# Editing a minibinder against a HicB family antitoxin

How does a small protein grip a surface that is partly acidic and partly greasy, with a stretch of exposed backbone running through it? Carboxylates pay a price for leaving water, hydrophobic side chains need cover, and backbone groups need well-aligned partners. The surface here belongs to a type II toxin-antitoxin system HicB family antitoxin from Chloroflexota, and the binder is a 91-residue minibinder.

Target sequence: MQDTLHFHIERFDDDGVYYVVSGVEIALTTDGETLEEALRNLREAVELYFEGDNLPKLPKIEVNIEVTAEYA

Starting binder: SPREPLILGRVRLAEGGIPAVLYAQEIAPDRFDLYVRFRRDGETVERFLIDEPGAFTLRQALRVVRRTRRLLRRNGRVSIAEMRRVAREVA

The two are predicted to dock like this:
């Protein structure tokens, strides 16, 4: 029983800026041109993944984003 | 072990406004088939976006999805022909 699903987000800029979201436990990959869009698309994709399962509640979603910090 | 297809996202088809789901199936390392799956007349239908097997890398598949979403935002729907055109431009 999966109570929480884990995803990673990585930023790319080789076709304009976009963010790719990849699932750890389930085969789900989506993206968006902003973080907000990518997370919205992620929620939609998770809902689609479980649509036929009639779960009383969808699993919680945890997202890991690694950010590089630099001194100016 | 068997490769599970990746769920890339949902679209609304211009053909009758039917909801459909985009999938990517890895058939060799970083070589994917792209297809839409939907129901029509009680049957599940799959339509590949390019006939050549493994025509896309993952990055190309995601680019197809992003451009398809741009069409969806503009028009509310996307045809299979439009998605195939986008796929050919990307591949």
């Amino acid at each position: 029983m999966q109570d929480t699903l884990h995803f990673h987000i990585e930023r790319f800029d080789d076709d304009g800026v976009y963010y790719v979201v990849s699932g750890v436990e389930i085969a789900l990959t989506t993206d968006g041109e902003t973080l907000e869009e990518a997370l919205r698309n992620l929620r939609e994709a998770v809902e689609l993944y479980f649509e036929g399962d009639n779960l009383p509640k969808l699993p919680k979603i945890e997202v890991n984003i690694e950010v590089t910090a630099e001194y100016a | 072990s068997p490769r599970e297809p990746l769920i890339l996202g949902r679209v609304r088809l211009a053909e009758g406004g039917i909801p459909a789901v985009l999938y990517a199936q890895e058939i060799a390392p970083d070589r994917f088939d792209l297809y839409v799956r939907f129901r029509r007349d009680g049957e599940t239908v799959e339509r590949f976006l390019i006939d050549e097997p493994g025509a896309f890398t993952l990055r190309q598949a995601l680019r197809v999805v992003r451009r398809t979403r741009r069409l969806l935002r503009r028009n509310g729907r996307v045809s299979i022909a439009e998605m195939r055109r986008v796929a050919r431009e990307v591949a």

All the structures and effects below come from comparing computed models, and none is measured.

At the start, the binder's first strand pairs with the backbone of target A27 and T29, near target L48 and Y49. Its first helix presents arginines to target D14, D15, D31, E33 and E37. Each mutant is built on the running best and compared with it.

## L8->F

Predicted affinity improves after L8->F. On the first strand, phenylalanine keeps leucine's packing against target T29 and its backbone hydrogen bond to T30. Nearby, binder R10 gains packing and a salt bridge with target E44, so the benefit may be indirect. This mutant becomes the running best.

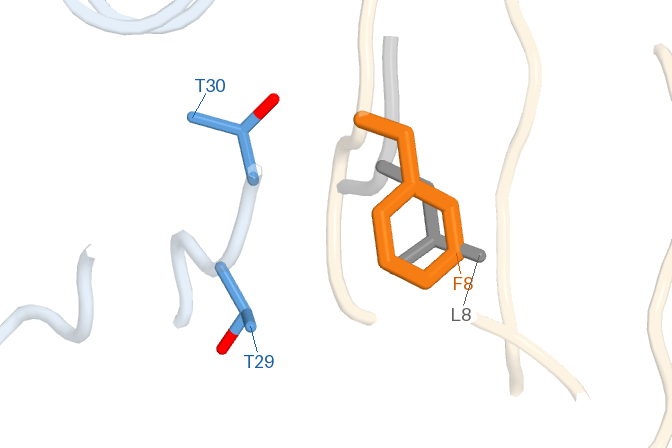
L8->F beside target T29 and T30, with the old side chain gray, the new one orange and target residues blue. Each close-up shows one of several predicted models, with close polar atoms joined by dashes; the text follows the consensus of the predictions, so the two can differ.

## R69->Q

If the binder takes on R69->Q, its predicted engagement is impaired. This helix arginine hydrogen-bonds to target T30 and the D31 backbone, forms a salt bridge with D31 and rests against N41. The mutant cannot be placed reliably, probably because glutamine lacks both the reach and the charge for that network.

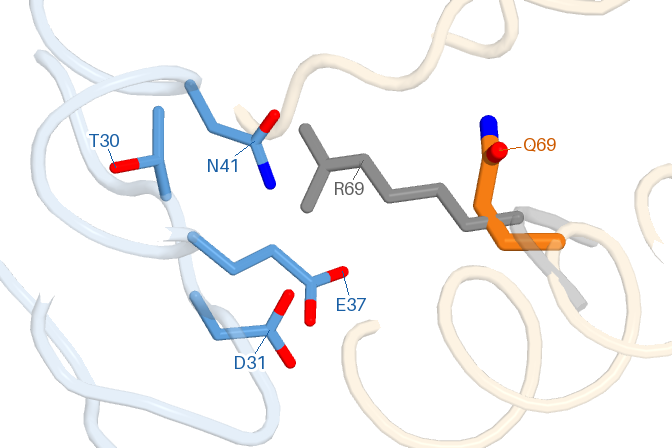
R69->Q with target T30, D31, E37 and N41.

## P5->E/R63->H

The computed effect of P5->E/R63->H on affinity is strongly detrimental. Binder P5, in the N-terminal loop, only grazes target A27, whereas R63 on the helix forms a salt bridge with D15. No dependable binding mode emerges. Both edits make the binder less positive against an acidic partner, and either could be responsible.

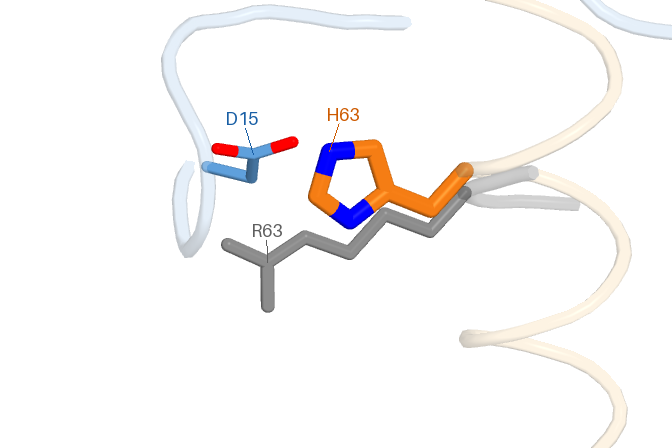
R63->H with target D15.

## R73->M

The binder with R73->M is predicted to underperform the running best. Arginine, late in the helix, bridges target E33 and E37, while methionine merely brushes E37. Binder E4 also loses its packing on target A27. A long side chain without charge seems insufficient between these glutamates.

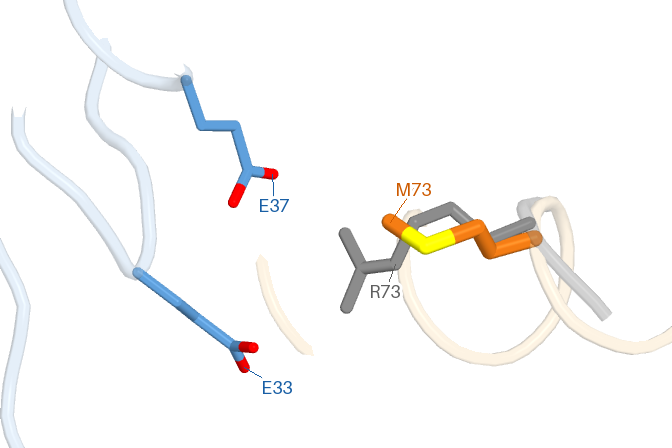
R73->M with target E33 and E37.

## R10->M/R59->K

R10->M/R59->K is expected to lower affinity. On the strand, methionine still lies against target E44 but gives up the salt bridge and the contact with L48. On the helix, lysine preserves the bridge to target D14. That makes position 10 the likelier culprit, though the edits are not separated.

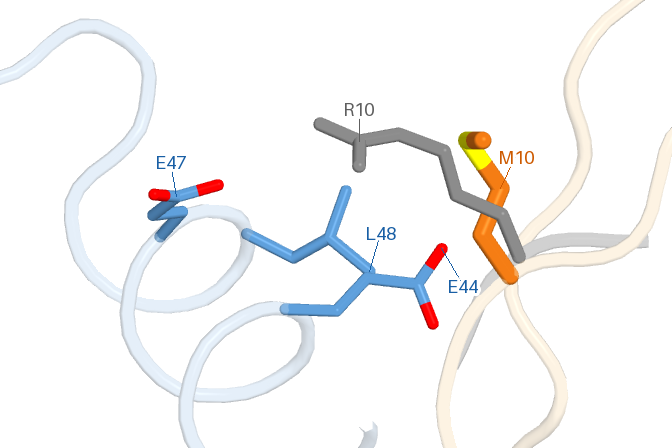
R10->M with target E44, E47 and L48.

## R66->H

Modelled affinity falls after R66->H. From mid-helix, arginine bridges target D15 and D31 and packs against Y18. Histidine still touches Y18 and hydrogen-bonds to the D15 backbone, but it is shorter and mostly neutral, and the bridges vanish. Binder R63 also switches from target D15 to D14. The lost charge pairing is the plausible cost.

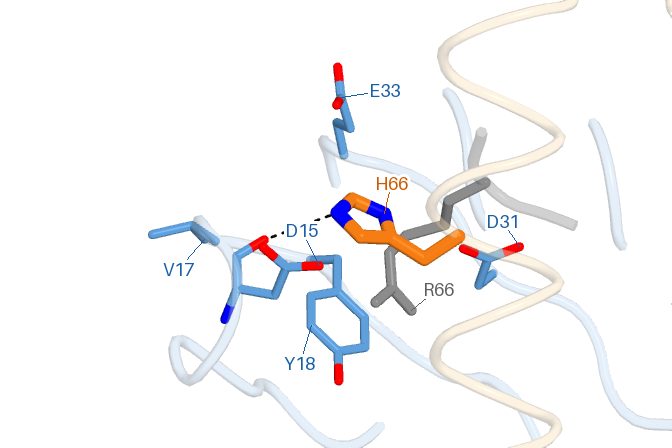
R66->H with target D15, V17, Y18, D31 and E33.

## R69->E

With R69->E, predicted engagement is severely impaired, and the binder's placement becomes uncertain. Glutamate would put a negative charge where arginine donates hydrogen bonds and pairs with target D31. Repulsion could explain why it fares even worse than neutral glutamine.

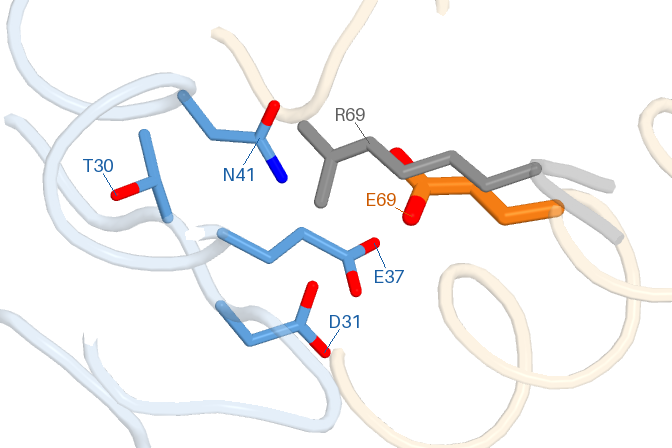
R69->E with target T30, D31, E37 and N41.

## E4->A/R59->E

The expected effect of E4->A/R59->E on affinity is very harmful. Alanine removes the loop side chain that hydrogen-bonds to target Y49, while glutamate reverses the charge facing target D14. No trustworthy complex results. Repulsion is a reasonable suspect, but the loss at position 4 may also contribute.

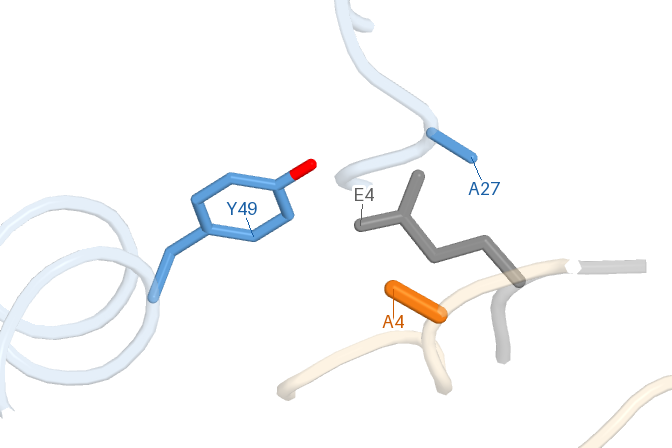
E4->A with target A27 and Y49.

## P5->R

The binder with P5->R roughly matches the running best in the prediction. Like proline, arginine only skims target A27, now L28 as well. Binder R59 gains a hydrogen bond to target Y18, while binder E4 loses its own to Y49 and some packing slips elsewhere. The changes seem to cancel, and proline stays.

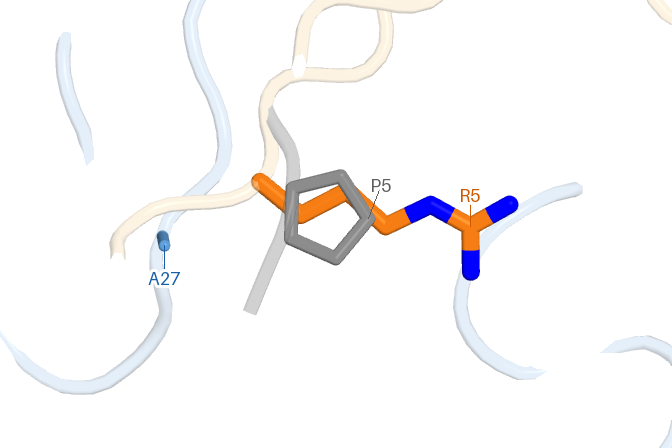
P5->R with target A27.

## F8->K/T68->I

F8->K/T68->I is expected to raise affinity substantially. Where phenylalanine meets target T29 and T30, lysine lies against L28, L48 and Y49, presumably using its methylene chain while its amine stays solvated. Binder L6 now pairs with the backbone of target T29 and packs on L28 and T29. This suggests that the strand has reseated, at the cost of some contacts from binder E4 and I7.

Helix position 68 makes no lasting target contact with either residue, though it could act through the fold. Both edits enter the running best.

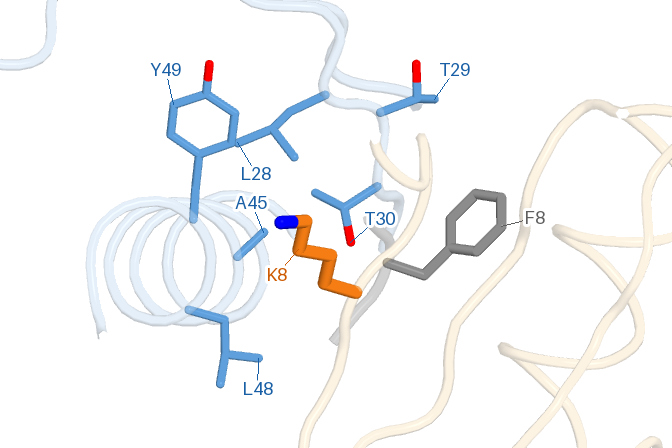
F8->K with target L28, T29, T30, A45, L48 and Y49.

## R66->L/R69->D

Computed affinity drops sharply after R66->L/R69->D, and the complex cannot be modelled with confidence. Binder R66 normally bridges target D15 and D31, and R69 now bridges E44 while hydrogen-bonding to T30 and D31. A hydrocarbon and a carboxylate can replace neither salt-bridging role, consistent with the single edits at these positions.

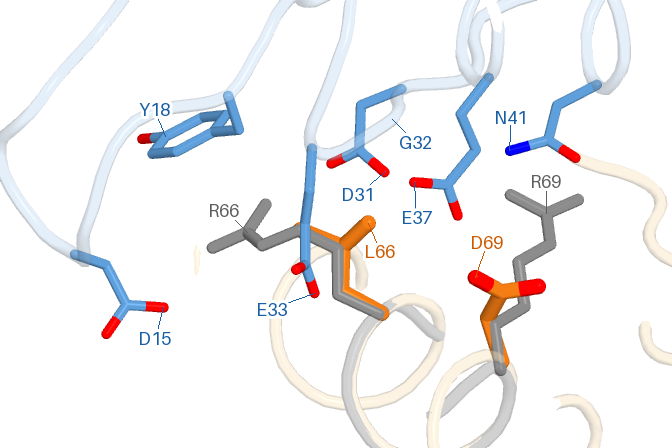
R66->L/R69->D, laid onto the earlier design's pose, with target D15, Y18, D31, G32, E33, E37 and N41.

## K8->I/M83->L

If the binder takes on K8->I/M83->L, its engagement will likely be much weaker. Isoleucine leaves target L28, L48 and Y49 and only grazes T29 and T30. Binder L6 loses its backbone pairing with target T29, and the older E4 and I7 contacts return, as though the strand has slipped back. Position 83, on the second helix, has no steady target contact.

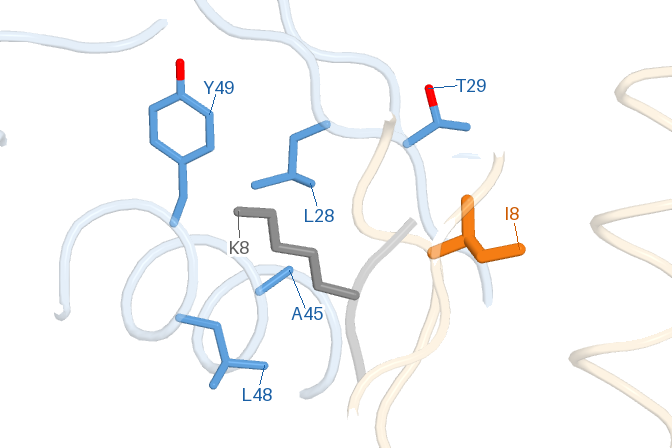
K8->I with target L28, T29, A45, L48 and Y49.

## K8->I/L58->F

The predicted effect of K8->I/L58->F on affinity is strongly detrimental. F58 adds packing from the first helix onto target T29, but I8 again abandons the hydrophobic patch, and backbone pairing with T29 passes from binder L6 to I7. The same rearrangement with different companion edits points to position 8. Greater hydrophobicity apparently cannot replace lysine's reach and flexibility.

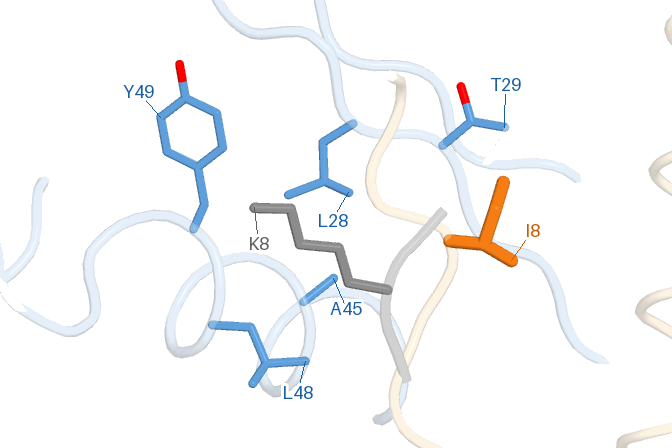
K8->I with target L28, T29, A45, L48 and Y49.

## E4->Y/R66->K

The binder with E4->Y/R66->K is predicted to fall far short of the running best. Tyrosine adds bulk where glutamate rests on target Y49. Lysine keeps the charge at position 66 but lacks the broad guanidinium that spans target D15 and D31. With no reliable pose, the contacts cannot say which edit matters more.

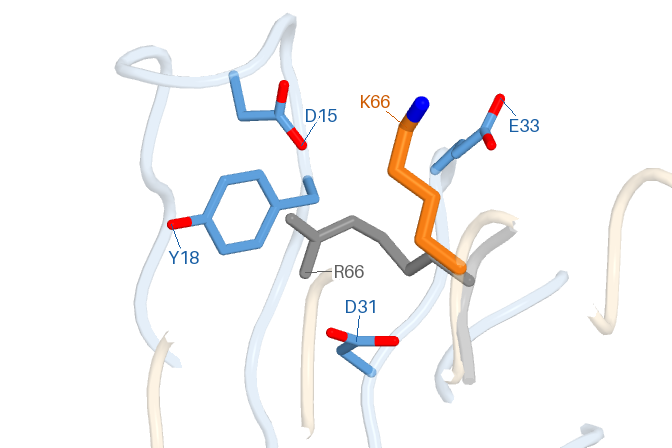
R66->K, laid onto the earlier design's pose, with target D15, Y18, D31 and E33.

## R3->E/G9->T

R3->E/G9->T is expected to raise affinity. On the strand, glycine hardly touches target E44 and L48, whereas threonine hydrogen-bonds to E44 and generally suits strand geometry. Binder R69 moves its salt bridge from target E44 back to D31, and binder I7 and R59 gain packing on target T29 and F12, respectively. Loop position 3 makes no steady contact, so T9 is the more visible explanation, though it is not tested alone. Both edits are carried forward.

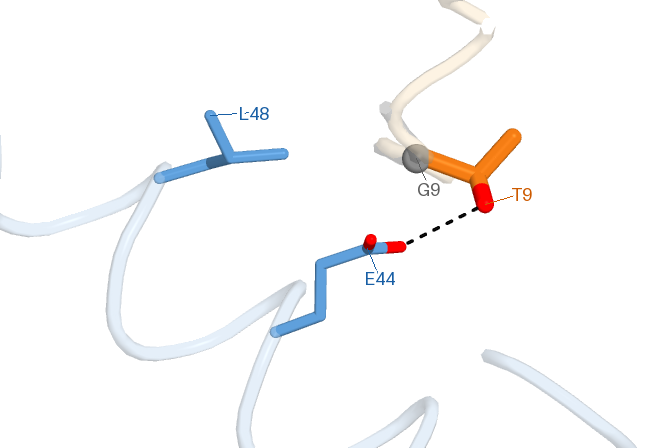
G9->T with target E44 and L48.

## P5->R/V21->I

Predicted affinity is reduced after P5->R/V21->I. R5 now packs on target A27, and I21, on the second strand, keeps valine's contact with L48. Binder L6 trades its packing on target A27 and T29 for Y49 and a backbone bond to A27, while binder E4 leaves Y49. P5->R is neutral in the earlier background, so the cost could come from I21 or from arginine suiting the reseated strand less well.

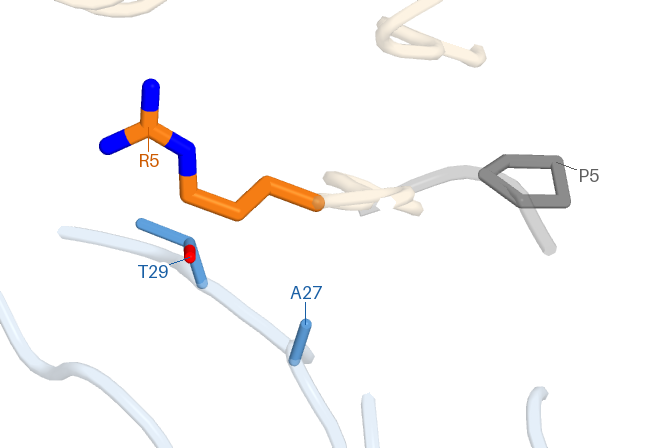
P5->R with target A27 and T29, the old binder laid onto the new pose.

## E4->L/L34->A

With E4->L/L34->A, modelled engagement weakens. L4 leaves target Y49 and only brushes A27. Binder L6 loses its packing on target A27, L28 and T29, and new backbone hydrogen bonds from L6 and K8 apparently do not compensate. Position 34, on the third strand, has no steady target contact, but alanine could loosen the fold.

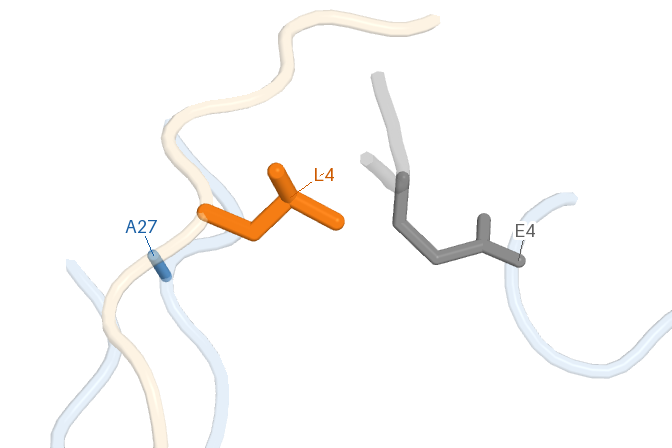
E4->L with target A27, the old binder laid onto the new pose.

## What this target wants from a binder

The best design carries R3->E/L8->K/G9->T/T68->I relative to the start. It is predicted to bind far better, with a confidently modelled interface.

Final binder: SPEEPLIKTRVRLAEGGIPAVLYAQEIAPDRFDLYVRFRRDGETVERFLIDEPGAFTLRQALRVVRRIRRLLRRNGRVSIAEMRRVAREVA

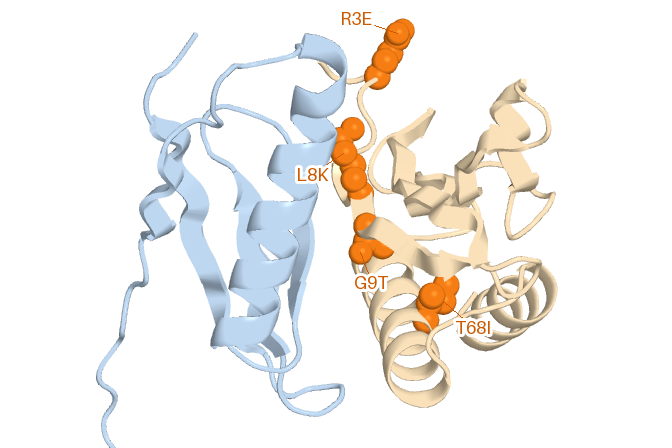
The final complex, target pale blue and binder pale orange, with side chains that differ from the start as orange spheres.

On the helix, the predictions favor a positive face. Binder R66, R69 and R73 have the clearest support, since single replacements at each lower predicted affinity. They address target D15, D31, E33 and E37. Binder R59, R63, R67 and R70 add further salt bridges, and L62 packs on target V20 and T29, though none of these is tested alone.

On the strand, the favored arrangement has binder L6 paired with target T29 and a long, flexible K8 across target L28, L48 and Y49. A small hydrogen-bonding T9 meets target E44, and R10 packs on E44 and L48 while bridging E47. Binder E4 and V21 cover target Y49 and L48, respectively.

The models argue against neutral or acidic replacements for the helix arginines, isoleucine at position 8, and changes that pull L6 off its packing site.